The starting design was a 63-residue minibinder, two helices joined by a loop, modelled against the tellurite resistance protein TerB from Pseudomonadota. All structures and effects on binding described here came from computation, not experiment.

Target sequence: MGLFQDAFTRVGRVVMSYAGDTAFLHAACSAAAAVILADQEIDEQEIETALADLSNNPILHKSYGVLKLEQELHEAIARAKSRAGRLENLRLVGGIADRPLEQRQDVFLIAADVADQGGISELEHKALDEIAEVLSVDKAALLGL

Starting binder sequence: EEEFTEEEFEEFLERRLKNWDRLAARLGRRRSPAERERSRERRIRYSRALYKRYKARNRAAAQ

The two are predicted to dock like this:
């Protein structure tokens, strides 16, 4: 048990009283991936931004280590290469449509932060529109528009 | 502040580099040696920042 993995294990006992949140994990990763692939180009900086935002989210931080978050994010990115995978990513975002508003807004804002690397492109706005529709959140209000 | 060993960081970095190599393969990307080296340099830089923040948040959560 003294493996390197222990350094990345959550501090533990508080996390064990909160069960893992697979639906939230998938929704957040899928929303980020939709933005990352919005323009058909992979930008490694956007992927790193997404991972940082995922790891800073209170729900995900309590439940998952950074390497697990990265693996799930990479799965969502790989899905986004095909039309079927992009539709599956939107379905996964919709998996938290019944959550409190704050949680739904957090997922949208992770995707928005990934998109806003010096301005949000037209294709990224379209991806964010789809995410906002699925989550029933107000995109204009959340972007401060 | 809780420190991490260079061995812990090196294992973390190695696992990240494997993840990124795997992603590139899944995306069908061929990278020149120079592109691979630049990507490796970014992973090192980002990994130090991520690891530091992750350790800091774990200490705060344990209080």
């Amino acid at each position: 048990m003294g493996l390197f993995q222990d350094a990345f294990t959550r501090v533990g006992r508080v996390v064990m009283s909160y069960a893992g949140d697979t639906a939230f994990l998938h929704a957040a990763c899928s929303a980020a991936a939709a933005v990352i692939l919005a323009d058909q180009e992979i930008d490694e900086q956007e992927i790193e931004t997404a991972l940082a935002d995922l790891s800073n989210n209170p729900i995900l931080h309590k439940s998952y280590g950074v390497l697990k978050l990265e693996q799930e994010l990479h799965e969502a990115i790989a899905r986004a290469k095909s039309r079927a995978g992009r539709l599956e990513n939107l379905r996964l975002v919709g998996g938290i449509a019944d959550r409190p508003l704050e949680q739904r807004q957090d997922v949208f804002l992770i995707a928005a932060d990934v998109a806003d690397q010096g301005g949000i492109s037209e294709l990224e706005h379209k991806a964010l529109d789809e995410i906002a529709e699925v989550l029933s959140v107000d995109k204009a209000a959340l972007l401060g528009l | 502040e809780e420190e991490f060993t260079e061995e812990e960081f090196e294992e973390f970095l190695e696992r990240r580099l494997k993840n990124w190599d795997r992603l590139a393969a899944r995306l069908g990307r061929r990278r020149s040696p120079a592109e691979r080296e630049r990507s490796r340099e970014r992973r090192i830089r980002y990994s130090r920042a991520l690891y530091k923040r992750y350790k800091a948040r774990n200490r705060a959560a344990a209080q």

The binder lay across a largely helical, acidic face of TerB. On its first helix, F12 rested against target V66 and L67, R16 formed salt bridges with target E48 and E70, and W20 lay against target E44, I47, E48 and H74 while hydrogen-bonding to E70. Its second helix brought S39, R42 and R43 to target E44, and L50 and Y54 to target V66. Each round introduced mutations into the reference, the best binder so far, which at the outset was this design.

Round 1 combined R26K and R57Y, and computed binding fell sharply. Binder R26, on the first helix, had formed a salt bridge with target E75, and R57, on the second, had hydrogen-bonded to target H61. Lysine keeps the charge with less reach, whereas tyrosine replaces it with a ring. The variant could not be placed reliably on TerB, and neither mutation could be singled out.

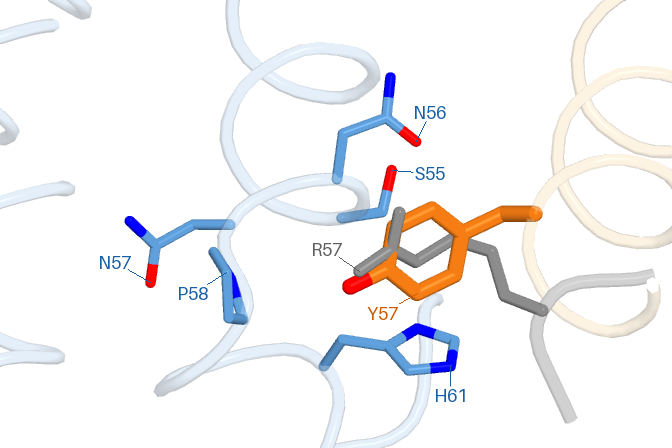
R57Y overlaid on the reference pose near target S55, N56 and H61, with the old side chain gray, the new one orange and target residues blue. Here and below, any dashes link polar atoms that lie close in one sampled model; the text follows the consensus of the predictions, so the two can differ.

In round 2, Y46M with R53Q ranked far lower. On the binder's second helix, Y46 had leaned on target E48, and R53 had only brushed target A52 and N56. The binder shifted, leaving M46 grazing target L109 and Q53 against target E102. Losing a positive charge beside an acidic surface may have contributed.

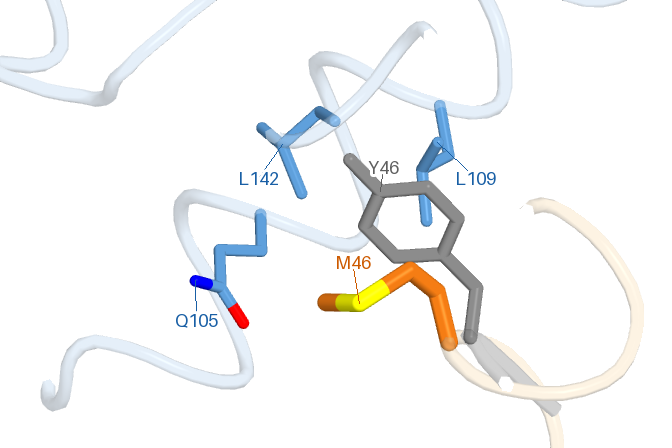
Y46M with target Q105, L109 and L142, the old binder superimposed on the new pose.

Round 3 introduced Y46W and L50F, which were expected to reduce affinity greatly. Binder Y46 had sat against target E48, and L50, one turn along, against target L51 and V66. No convincing pose emerged. Both replacements are bulkier, so together they may have crowded the second helix away from the target.

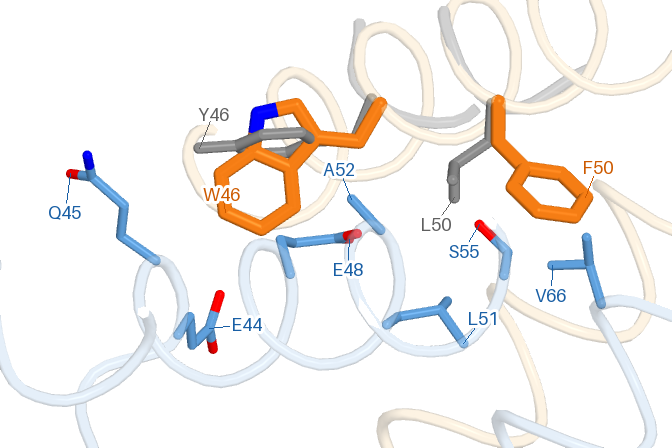
L50F and Y46W overlaid on the reference pose near target E48, L51 and V66.

R16K and N58R followed in round 4, and computed binding went down steeply. Binder R16 had bridged target E48 and E70, whereas K16 paired with target D53 and D113 in a different pose. Position 58 made no lasting contact before or after. Arginine's broad guanidinium group can span neighboring carboxylates more readily than lysine's amine, which may explain why charge alone did not preserve the arrangement.

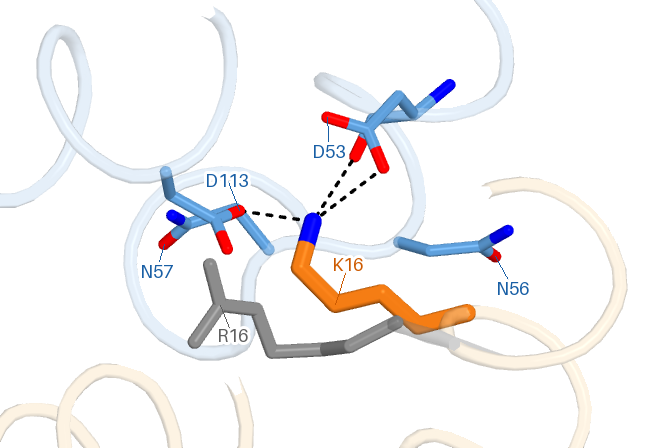
R16K with target D53 and D113, the old binder superimposed on the new pose.

The round 5 variant, A25E with R29V, ranked much lower. Binder A25 had made no steady contact, while R29, in the loop, had touched target I42. The new complex was too uncertain to interpret. The pair made the binder more negative, plausibly a disadvantage against a face rich in glutamate.

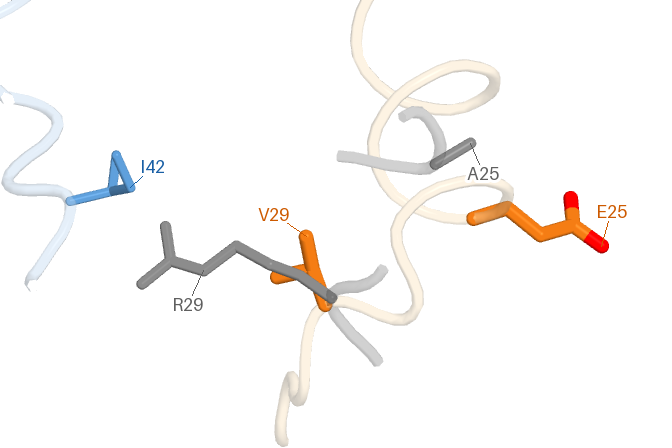
R29V and A25E overlaid on the reference pose near target I42.

Round 6 paired L23I with R43I, and a large loss of affinity was predicted. Binder L23 had rested on target H74, and R43 had formed salt bridges with target E44 and E48. Isoleucine cannot make those bridges, and its branch near the backbone suits a helix less well than leucine's shape. Either effect could account for the lack of a dependable pose.

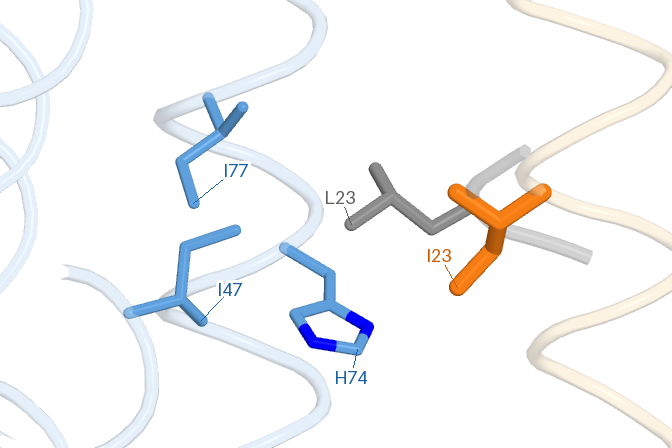
L23I overlaid on the reference pose near target I47, H74 and I77.

In round 7, R42Y and N58L left computed binding about the same. Binder R42 gave up its salt bridge with target E44, which Y42 merely skimmed, and position 58 stayed out of contact. Elsewhere, binder R16 settled against target E70. The lost bridge appeared dispensable, perhaps because binder S39 and R43 also served that glutamate. Neither mutation was kept.

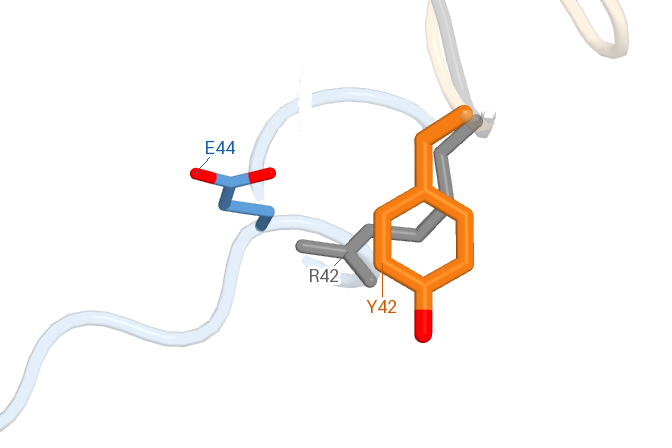
R42Y beside target E44.

Round 8 tested E7Q and F12Y, which ranked far below the reference. Binder E7 had no regular partner, but F12 had nestled against target V66 and L67. Tyrosine adds a hydroxyl that is costly to bury among such nonpolar side chains. This was a likely cause, although the model gave no trustworthy pose to confirm it.

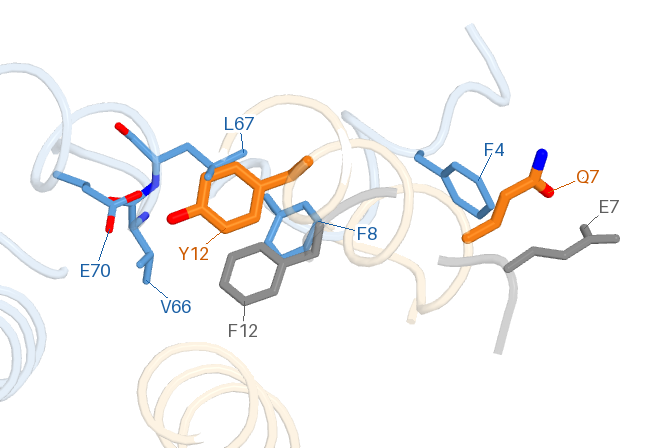
F12Y and E7Q overlaid on the reference pose near target F8, V66 and L67.

With R26Y and L50A in round 9, computed binding dropped a long way. Tyrosine removed the charge that binder R26 had offered target E75, and alanine removed most of the side chain that had reached target L51 and V66. The binder's position became uncertain. Both larger and smaller residues at position 50 had now fared poorly, but each alongside another mutation.

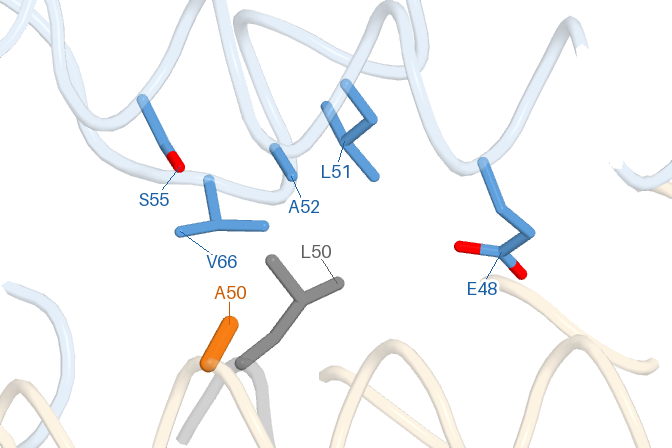
L50A overlaid on the reference pose near target L51, S55 and V66.

Round 10 brought Y51F and R57Q, expected to reduce affinity substantially. Binder Y51 had made no steady target contact, whereas R57 had lain against target H61 and hydrogen-bonded to it. Glutamine can donate hydrogen bonds too, but it is shorter and uncharged. No reliable pose was found, and an effect of Y51F on the binder's own fold could not be excluded.

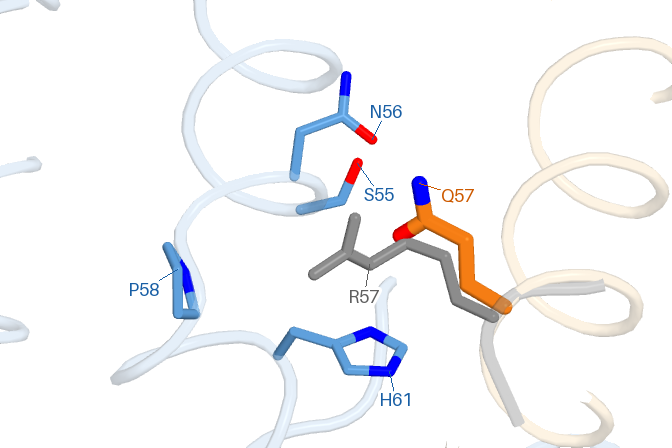
R57Q overlaid on the reference pose near target S55, P58 and H61.

N19E and A62K, in round 11, ranked much lower. Binder N19, on the first helix, had hydrogen-bonded to target E70. The variant adopted another pose, in which neither E19 nor K62, near the binder's C terminus, held a contact. Replacing an amide with a carboxylate probably turned an attraction to target E70 into repulsion.

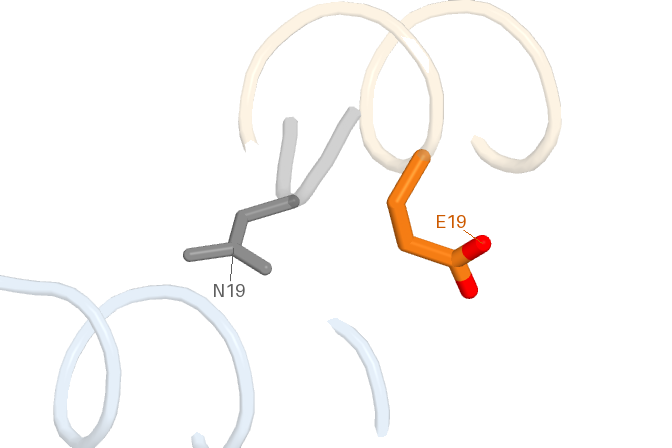
N19E, with the old binder superimposed on the new pose and no target residue near enough to draw.

Round 12 joined R16M to R26K, and computed binding fell heavily. Methionine retains some of arginine's length but cannot pair with target E48 and E70, while lysine offered target E75 a shorter partner. The model settled on no clear pose. Both mutations altered salt bridges from the binder's first helix, so their effects could not be separated.

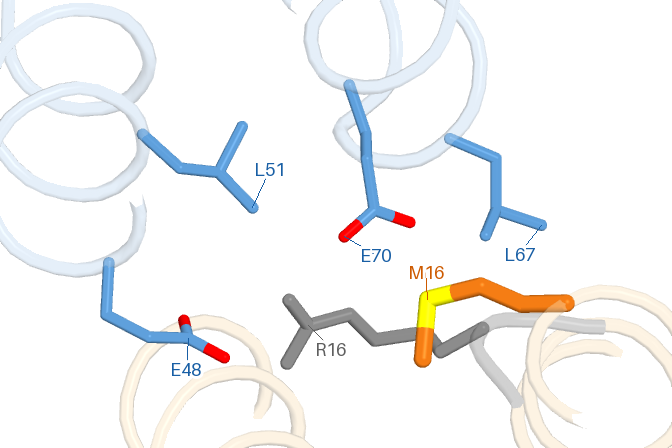
R16M overlaid on the reference pose near target E48, L67 and E70.

In round 13, F12Y with S39R was expected to reduce affinity severely. Binder S39 had hydrogen-bonded to target E44, and arginine, though complementary in charge, needs much more room. The pose was again unresolved. A second poor result with F12Y strengthened the suspicion that target V66 and L67 preferred a wholly nonpolar ring, without proving it.

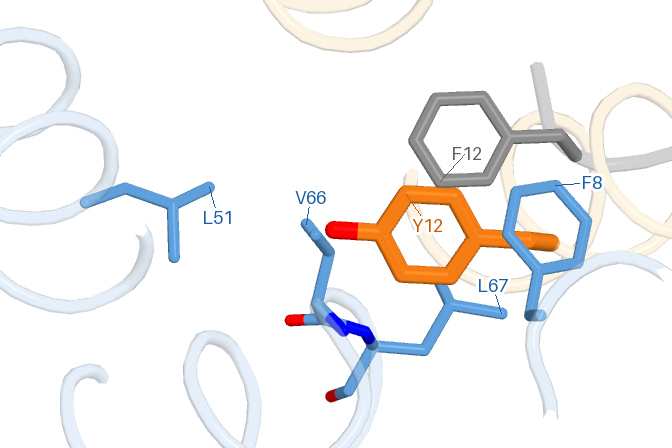
F12Y overlaid on the reference pose near target L51, V66 and L67.

The round 14 pair, L27K and R57K, ranked far lower. Binder L27, at the end of the first helix, had rested against target I42 and K81, so lysine there would bring a charge to a nonpolar residue and a like charge. At position 57, lysine lacked the flat guanidinium group that may have suited target H61. Without a credible pose, both explanations remained tentative.

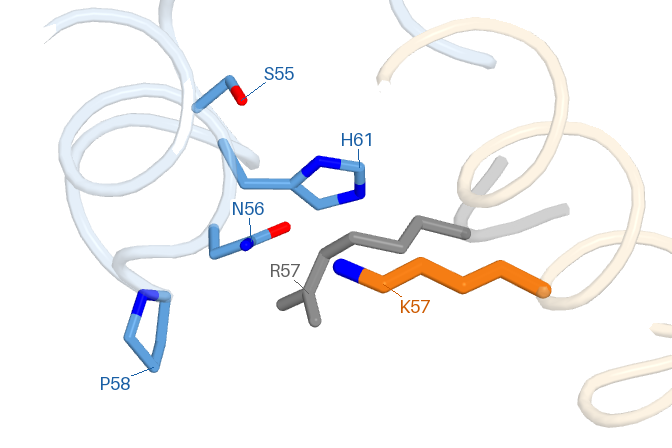
R57K overlaid on the reference pose near target S55, N56 and H61.

Round 15 combined R16Q and R43D, and computed binding went down drastically. Binder R16 and R43 had converged on target E48 from opposite helices, also reaching target E70 and E44, respectively. One charge was now removed and the other reversed. The absence of a well-defined pose was consistent with this acidic cluster needing positive partners.

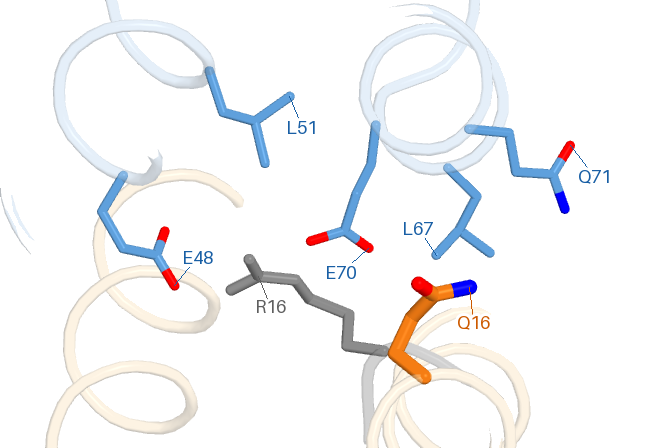
R16Q overlaid on the reference pose near target E48, L67 and E70.

In round 16, E10Q and A61L were expected to enhance affinity. Binder position 10 made no steady contact in either form. Near the end of the second helix, A61 had also been free, but the longer L61 reached target H61. This added packing was a plausible source of the gain, although removing a negative charge may have helped too. The variant became the reference.

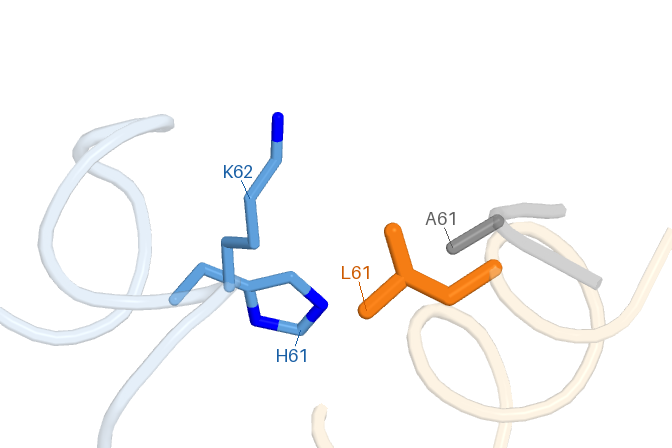
Binder A61L beside target H61 and K62.

Round 17 added Y46A and Y54L, and computed binding went up. Binder A46 still touched target E48, though the hydrogen bond that Y46 made to target Q45 in the reference was gone, and L54 took over the contact with target V66. Binder R43 now lay against target E44, while R57 exchanged its hydrogen bond to target H61 for one to the backbone of target S55. Binder L50 lost touch with target L51 and V66.

Smaller side chains may have let the second helix seat more comfortably. The result also suggested that losing the ring of Y46 had not, by itself, caused the drop in round 2. Both mutations joined E10Q and A61L in the new reference.

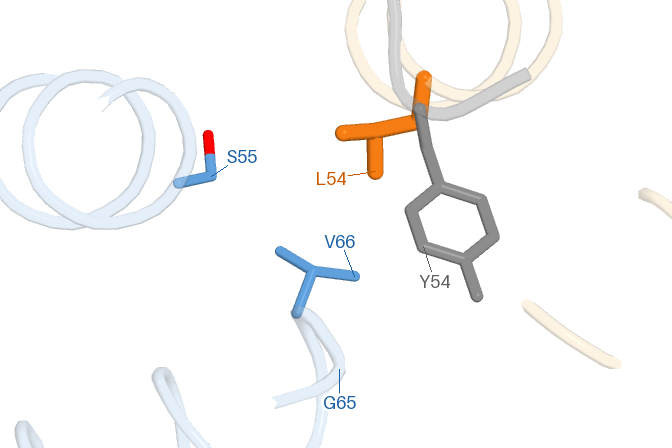
Y54L beside target S55, G65 and V66.

R29E and L54F, in round 18, ranked lower. Binder R29 had only grazed target I42 in the reference, and E29 made no steady contact. F54 touched target H61 as well as V66, and binder L50 regained target L51 and V66, but R57 lost its hydrogen bond to the backbone of target S55. That loss or the added negative charge may have outweighed the extra packing, and the reference was unchanged.

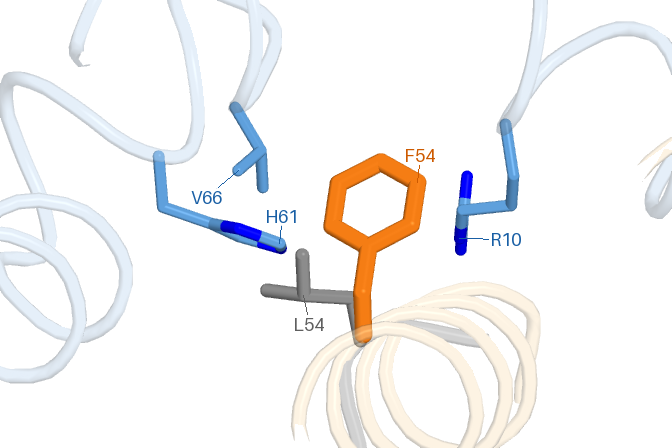
L54F with target R10, H61 and V66, the old binder superimposed on the new pose.

Round 19 paired E11A with L54F and was expected to reduce affinity. Binder position 11 stayed off the interface, and F54 met target V66 as leucine had. Binder L27 gained contact with target I77, and L50 with target L51, so the contacts did not explain the decline. Because L54F appeared in both lower-ranking variants, leucine seemed the better fit, though the mutation was never tested alone.

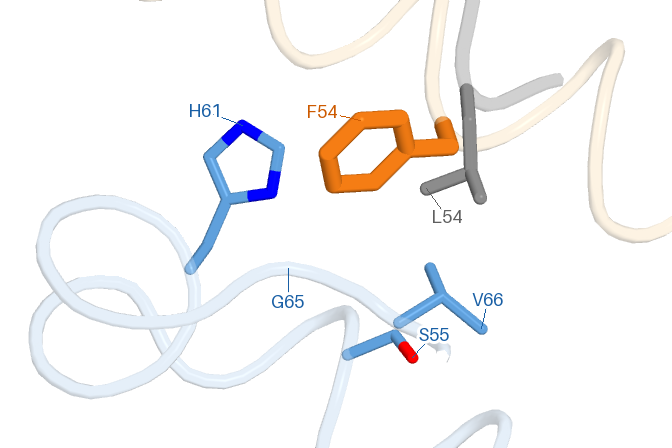
L54F beside target S55, H61 and V66.

The best design overall was the round 17 variant, carrying E10Q, Y46A, Y54L and A61L. It ranked far higher than the starting design, and its interface was predicted with confidence.

Final binder sequence: EEEFTEEEFQEFLERRLKNWDRLAARLGRRRSPAERERSRERRIRASRALYKRLKARNRALAQ

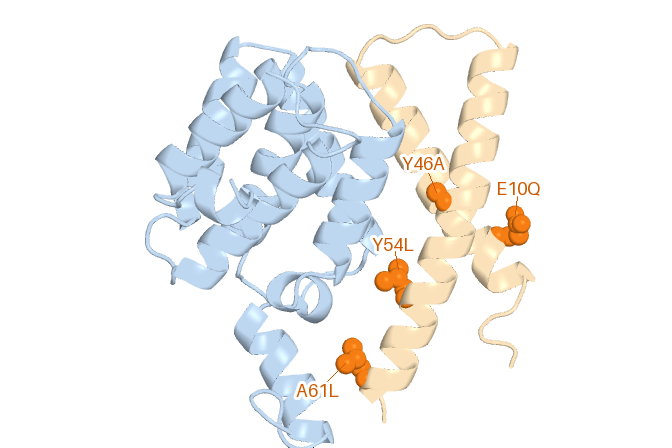
The final complex, with the target pale blue, the binder pale orange and side chains that differ from the start as orange spheres.

Taken together, the predictions favored a binder that met TerB's acidic cluster with arginine: R16 toward target E48 and E70, R43 toward target E44 and E48, and R26 toward target E75. Neutral hydrogen-bond donors completed this network, with binder N19 and W20 at target E70 and S39 at target E44. Binder R42 appeared more replaceable, whereas R57 was best retained beside target S55 and H61.

Around these polar contacts, the favored designs kept F12 against target V66 and L67, the stem of R15 against target L67, W20 against target I47 and H74, L23 against target H74 and I77, and L27 against target I42 and K81. On the second helix they had alanine at 46 and leucine at 50, 54 and 61, although the contacts of L50 and L61 did not persist in the final model.

The predictions disfavored added acidic residues near the interface, lysine in place of the arginines at 16, 26 and 57, a hydroxyl on the ring at 12, and bulky aromatics at 46, 50 and 54. Because every mutation came with a partner, these preferences were inferred from patterns across rounds rather than established for single positions.